Designing a nanobody against riboflavin synthase

Target, riboflavin synthase: MQGHIDGTATLLTVTPGGAWRVLRFSLPPEAAPLVTDKGSIAVDGVSLTVSAISPAEAPEQWFEVSLIPETLAATTLGGRAIGDRVNIETDILARHVERMLALRGVAEARA

Starting nanobody binder, numbered sequentially along the chain: QVQLVESGGGLVQPGRSLRLSCAASGYTVSGLAEAWYRQAPGKQRELVASINFRGSTRYADSVKGRFTISRDNGKNTVYLQMNSLKPEDTAVYYCNVQVLDYWGQGTQVTVSS

None of these binders has been made or tested; the structures and binding outcomes are all computed predictions.

1. Q: What is the expected binding outcome of changing the binder's Thr28 to Asp and Gly31 to Ser? A: Probably improved binding. Both sit in CDR1. Position 28 makes no lasting contact with the target as either Thr or Asp. Gly31 grazes the target's Gly78 and Gly79, while Ser31 grazes only Gly79. These contacts do not explain the gain, and neither replacement can be credited alone. Both are carried forward in the working design, the best design so far.

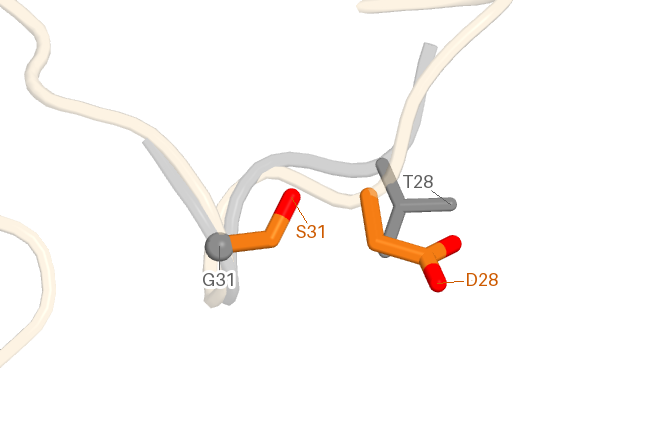
Thr28 to Asp and Gly31 to Ser, with old side chains gray and new ones orange; target residues, blue in close-ups, are too distant to appear here. Each close-up shows one of several predicted models, with close polar atoms joined by dashes; the discussion ignores those that don't recur across predictions.

2. Q: Is the Arg58 to Asn variant worse at binding than the working design? A: Yes, it is predicted to be worse. In the binder's CDR2, Arg58 lies against the target's Gly83 and Asp84, forming a hydrogen bond to the Gly83 backbone and a salt bridge with Asp84. Asn is shorter and neutral, and only brushes the target's Ile82 and Gly83. Losing the polar bonds probably accounts for the decline, and Arg58 stays.

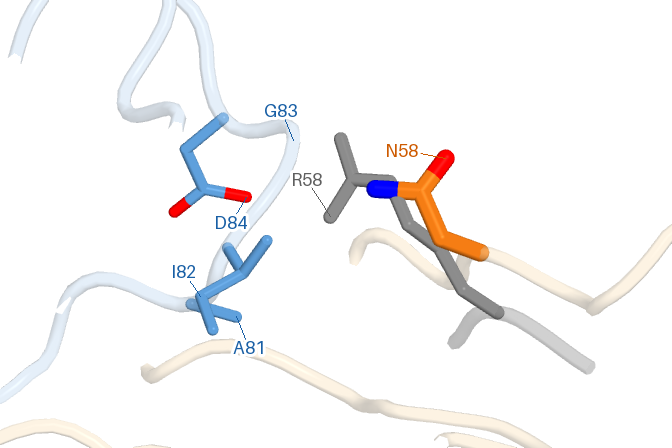
Arg58 to Asn, beside the target's Ala81, Ile82, Gly83 and Asp84.

3. Q: Does changing Phe53 to Leu in CDR2 affect how the binder binds the target? A: It seems to: predicted binding weakens. Phe53 rests against the target's Thr76, Gly79 and Arg80, and its backbone hydrogen bonds to that of Gly79. Leu keeps all of this except the Arg80 contact, which suggests that the aromatic ring contributes there. A new backbone hydrogen bond between the binder's Ala33 and the target's Gly78 apparently does not compensate. Phe53 is retained.

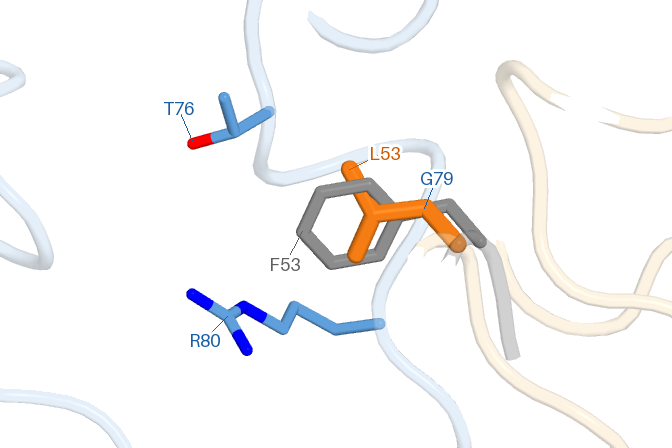
Phe53 to Leu, with the target's Thr76, Gly79 and Arg80.

4. Q: Is changing the binder's Ser31 to Ala likely to strengthen binding? A: No, it is probably neutral. Either residue at this CDR1 position makes only glancing contact with the target's Gly79, so the Ser hydroxyl appears to add little. The working design keeps Ser31.

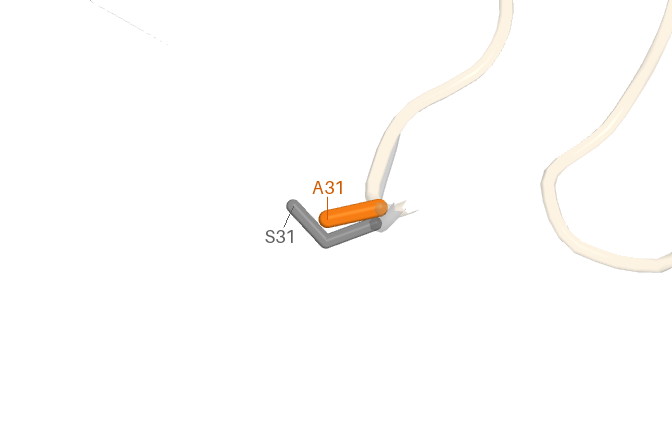
Ser31 to Ala, with no target residue near enough to be drawn.

5. Q: If Asp101 to Glu were adopted in the binder's CDR3, would it be worth keeping? A: Not especially; predicted binding barely changes. Both side chains sit against the target's Pro16 and Arg21. Glu adds a methylene group and keeps the negative charge, but its extra length reaches no new partner. Asp101 remains after this round.

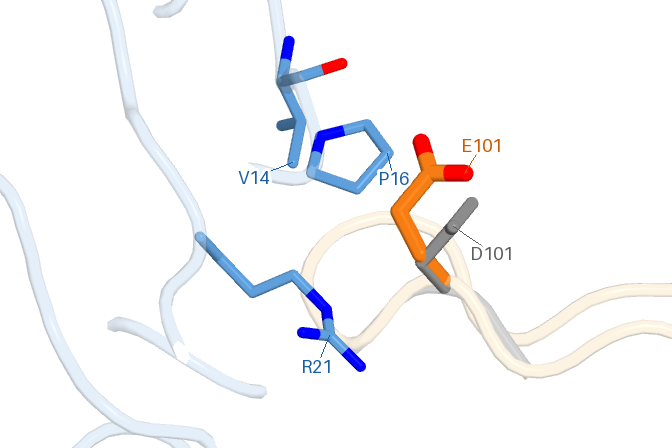
Asp101 to Glu, near the target's Val14, Pro16 and Arg21.

6. Q: What would you expect the binder replacement Arg58 to Ala to do to the strength of binding, if anything? A: Probably weaken it. Cutting the side chain back to a methyl group removes the salt bridge to the target's Asp84 and the hydrogen bond to its Gly83 backbone. Ala has no stable contact with the target, presumably because it is too short to reach this loop. Arg58 is kept.

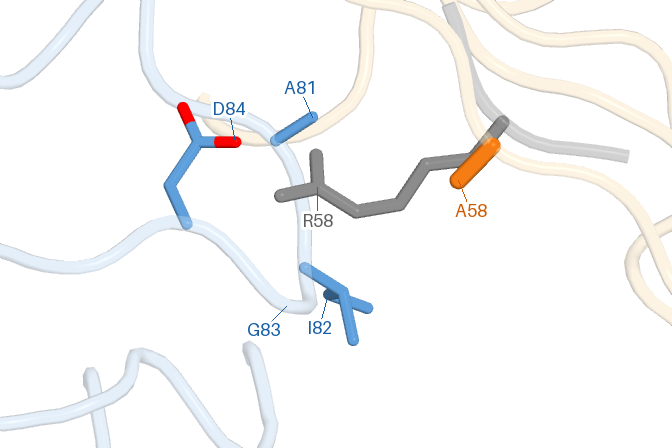
Arg58 to Ala, with the target loop from Ala81 to Asp84.

7. Q: What is the expected binding outcome of changing the binder's Arg58 to Leu? A: Probably diminished binding. Leu offers more bulk than Ala, yet it only skims the target's Ile82 and Gly83. A hydrocarbon side chain can neither pair with the target's Asp84 nor donate a hydrogen bond to Gly83 as Arg does, so nonpolar bulk seems a poor substitute. The replacement is dropped.

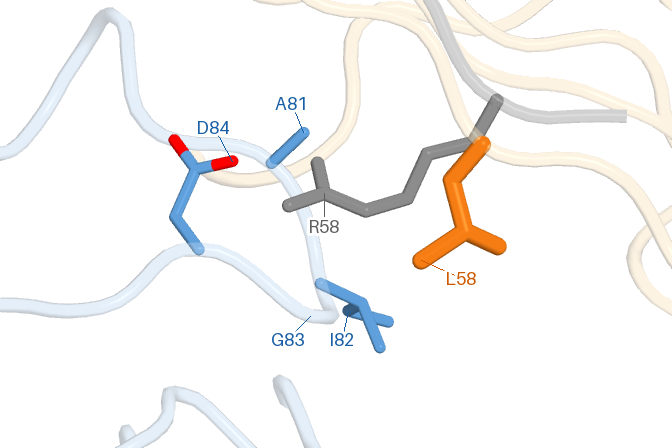
Arg58 to Leu, alongside the target's Ala81, Ile82, Gly83 and Asp84.

8. Q: Is the binder with Arg58 changed to Gly worse at binding than the working design? A: Yes, it is modelled as worse. Without a side chain, position 58 loses its hold on the target's Gly83 and Asp84. Gly can also loosen a backbone, but the missing Arg contacts are a sufficient likely cause, as with Ala. The working design is unchanged.

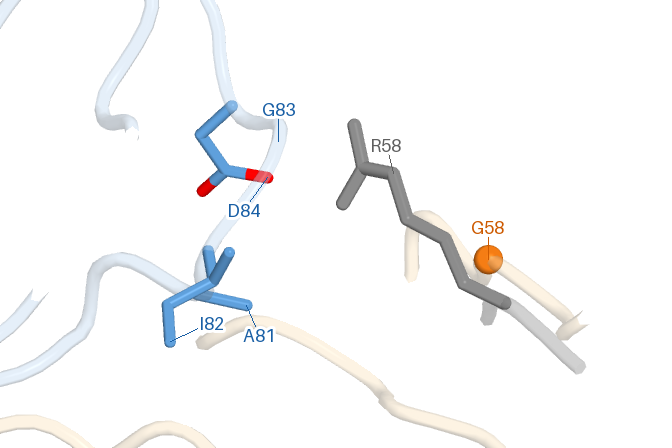
Arg58 to Gly, shown with target residues Ala81 through Asp84.

9. Q: Does changing its Arg58 to His affect how the binder binds the target? A: It seems to: computed binding weakens. His can form hydrogen bonds, but it is shorter than Arg and mostly uncharged at neutral pH. It finds no lasting partner on the target, and the bonds to Gly83 and Asp84 are gone. Together, Asn, Ala, Leu, Gly and His suggest that this site benefits from the combined reach and positive charge of Arg, which stays.

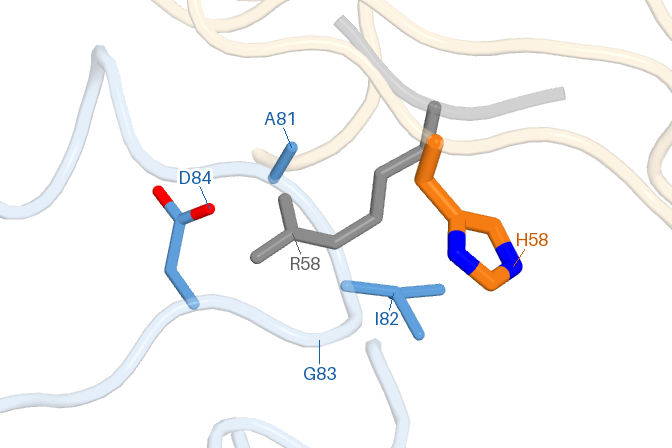
Arg58 to His, next to the target's Ala81, Ile82, Gly83 and Asp84.

10. Q: Is changing the binder's Ala33 to Lys likely to strengthen binding? A: No, it probably weakens it greatly. Ala33, in CDR1, nestles against the target's Gly79 and Ala81. With Lys, the binder cannot be placed reliably on the target, so there are no new contacts to interpret. A long, charged side chain plausibly has no room where a methyl group meets the target loop so closely. Ala33 is retained.

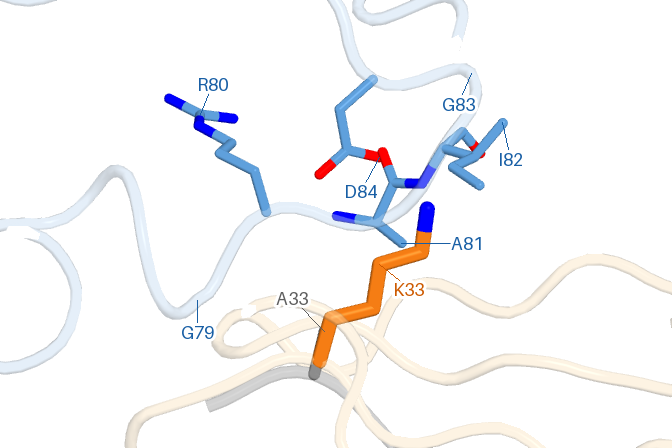
Ala33 to Lys, overlaid on the earlier design's pose, with target residues Gly79 through Asp84.

11. Q: If Asp101 to Gln were adopted in the binder, would it be worth keeping? A: Yes, predicted binding improves with it. Gln preserves the contacts with the target's Pro16 and Arg21 and also reaches Val14. Glu is about as long but brings no gain in round 5, so the neutral amide probably matters: it may sit more comfortably than a carboxylate beside nonpolar Val and Pro. Neither acid is modelled forming a salt bridge with Arg21, so giving up the charge may cost little. Gln101 joins the working design.

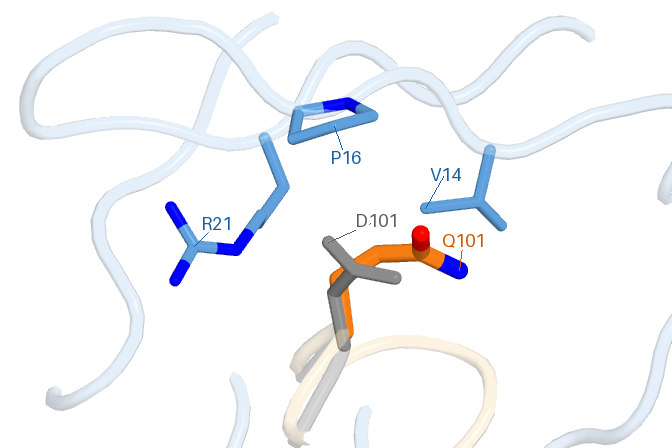
Asp101 to Gln, with the target's Val14, Pro16 and Arg21.

12. Q: What would you expect the binder replacement Phe53 to Ser to do to the strength of binding, if anything? A: Probably nothing much. Ser gives up the contacts with the target's Thr76 and Arg80. It stays against the target's Gly79, keeps the bond between their backbones and adds a side-chain hydrogen bond to the Gly79 backbone. Elsewhere, the binder's Ala33 gains a backbone hydrogen bond with the target's Gly78, and the binder's Val99 meets the target's Val14. These gains may offset the loss of the ring. With no net benefit, Phe53 stays.

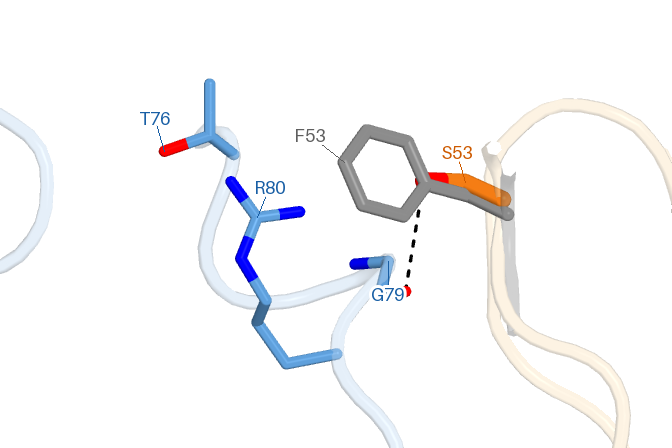
Phe53 to Ser, beside the target's Thr76, Gly79 and Arg80.

13. Q: What is the expected binding outcome of changing Val99 to Leu in the binder's CDR3? A: Probably improved binding. Val99 touches the target's Leu23, Leu72 and Gly78. Leu keeps Leu23 and trades the others for Leu11, Val14 and Arg80, so the longer side chain may better fill the hydrophobic patch on the target's strands. Other contacts shift too and may contribute. The binder's Ala33 gains a backbone hydrogen bond with the target's Gly78 while leaving Arg80, and the binder's Gln98 leaves the target's Ala81. Leu99 is carried forward.

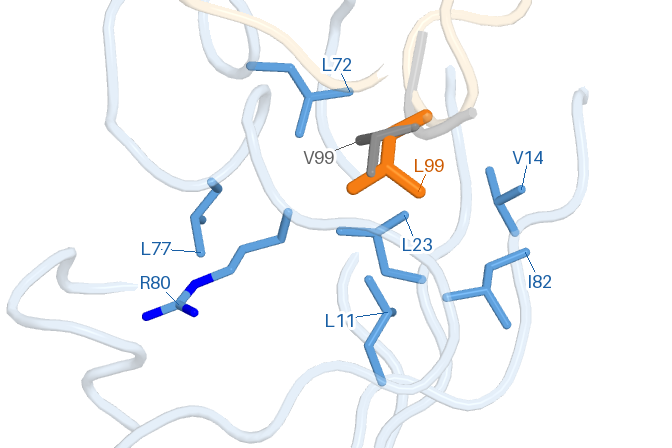
Val99 to Leu, among the target's Leu11, Val14, Leu23, Leu72, Leu77, Arg80 and Ile82.

14. Q: Is the Ala33 to Leu variant worse at binding than the working design? A: Yes, it is predicted to be far worse. The binder's Ala33 fits against the target's Gly79 and Ala81 and shares a backbone hydrogen bond with Gly78. With Leu, no trustworthy arrangement of the complex emerges. Since nonpolar Leu and charged Lys both fare so poorly, size is the likelier problem than charge. Ala33 stays.

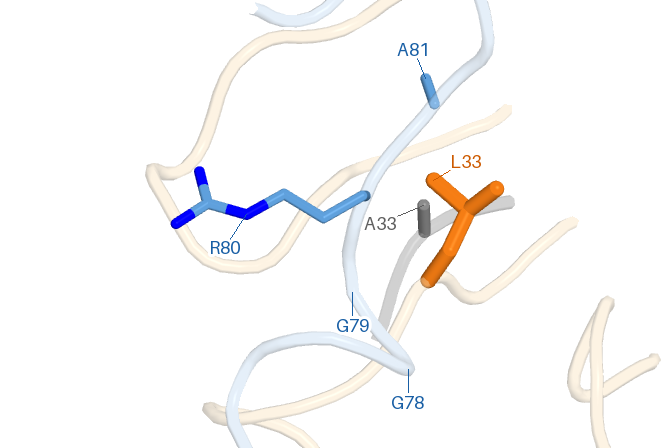
Ala33 to Leu, with the target's Gly78, Gly79, Arg80 and Ala81.

15. Q: Does changing Ser50 to Gly in CDR2 affect how the binder binds the target? A: It seems to: predicted binding weakens sharply. Ser50 only brushes the target's Ala81, and Gly makes no lasting contact, a difference too small to explain the drop. Elsewhere, the binder's Ala33 loses its backbone hydrogen bond to the target's Gly78, the binder's Phe53 leaves the target's Thr76, and the binder's Gln98 shifts its packing from the target's Ile82 to Ala81. Ser50 may therefore support the shape of the binding surface in a way that flexible Gly cannot. Ser50 is kept.

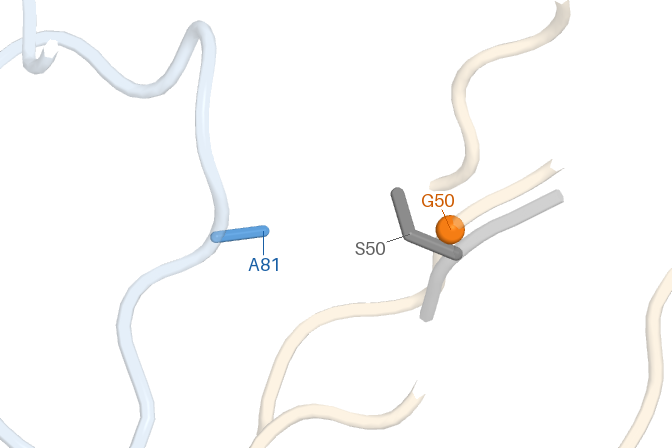
Ser50 to Gly, near the target's Ala81.

16. Q: Is changing the binder's Phe53 to Arg likely to strengthen binding? A: No, it is probably neutral. Arg still lies against the target's Thr76 and Gly79 and keeps the backbone bond to Gly79. It loses contact with the target's Arg80 but adds a hydrogen bond to the Thr76 backbone. The binder's Arg54 also no longer sits near the like charge of Arg80. As with Ser, a new side-chain hydrogen bond may make up for the missing ring, something Leu cannot offer, although each is tried in a different working design. Phe53 remains.

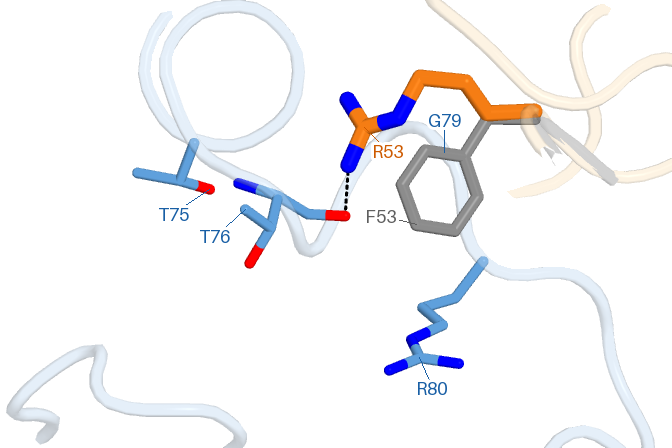
Phe53 to Arg, with the target's Thr75, Thr76, Gly79 and Arg80.

The best design overall is the working design from round 13: QVQLVESGGGLVQPGRSLRLSCAASGYDVSSLAEAWYRQAPGKQRELVASINFRGSTRYADSVKGRFTISRDNGKNTVYLQMNSLKPEDTAVYYCNVQLLQYWGQGTQVTVSS

It carries Thr28 to Asp, Gly31 to Ser, Val99 to Leu and Asp101 to Gln. It is predicted to bind far better than the starting nanobody, and its interface is modelled with confidence.

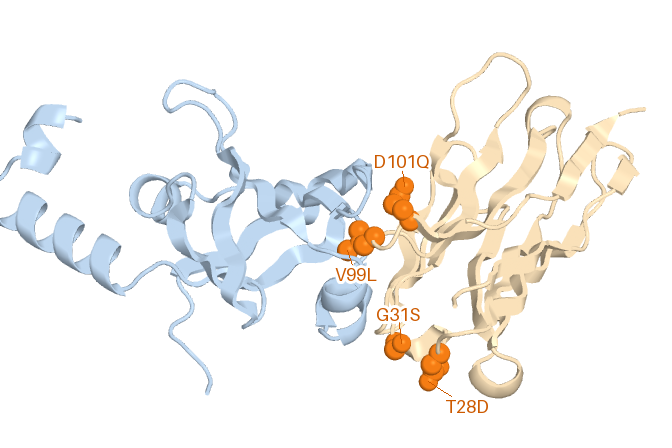
The whole final complex, with the target pale blue, the binder pale orange and the side chains that differ from the start as orange spheres.

What does this target want from a binder? Along the target's Gly78 to Asp84 stretch, the predictions favor a close fit with hydrogen bonds to the backbone. That means small Ala at binder position 33, long and positive Arg at 58 to engage the target's Gly83 and Asp84, and Ser at 50, probably as structural support. Binder position 53 keeps its backbone bond to the target's Gly79 with every side chain tried, and accepts aromatic Phe or hydrogen-bonding Ser or Arg about equally.

Against the target's strands, the predictions favor hydrophobic Leu over Val at binder position 99 and neutral Gln at 101, both reaching the target's Val14. The binder's Asp28 and Ser31 are favored as a pair, for reasons the contacts leave open. Its Leu32, Asn52, Gln98 and Leu100 also form part of the interface, but no round varies them, so their preferences are unknown.

The predictions argue most strongly against bulky side chains at binder position 33 and Gly at 50. They also favor avoiding Leu at 53, an acid at 101, and any of the shorter, uncharged replacements tried for Arg58.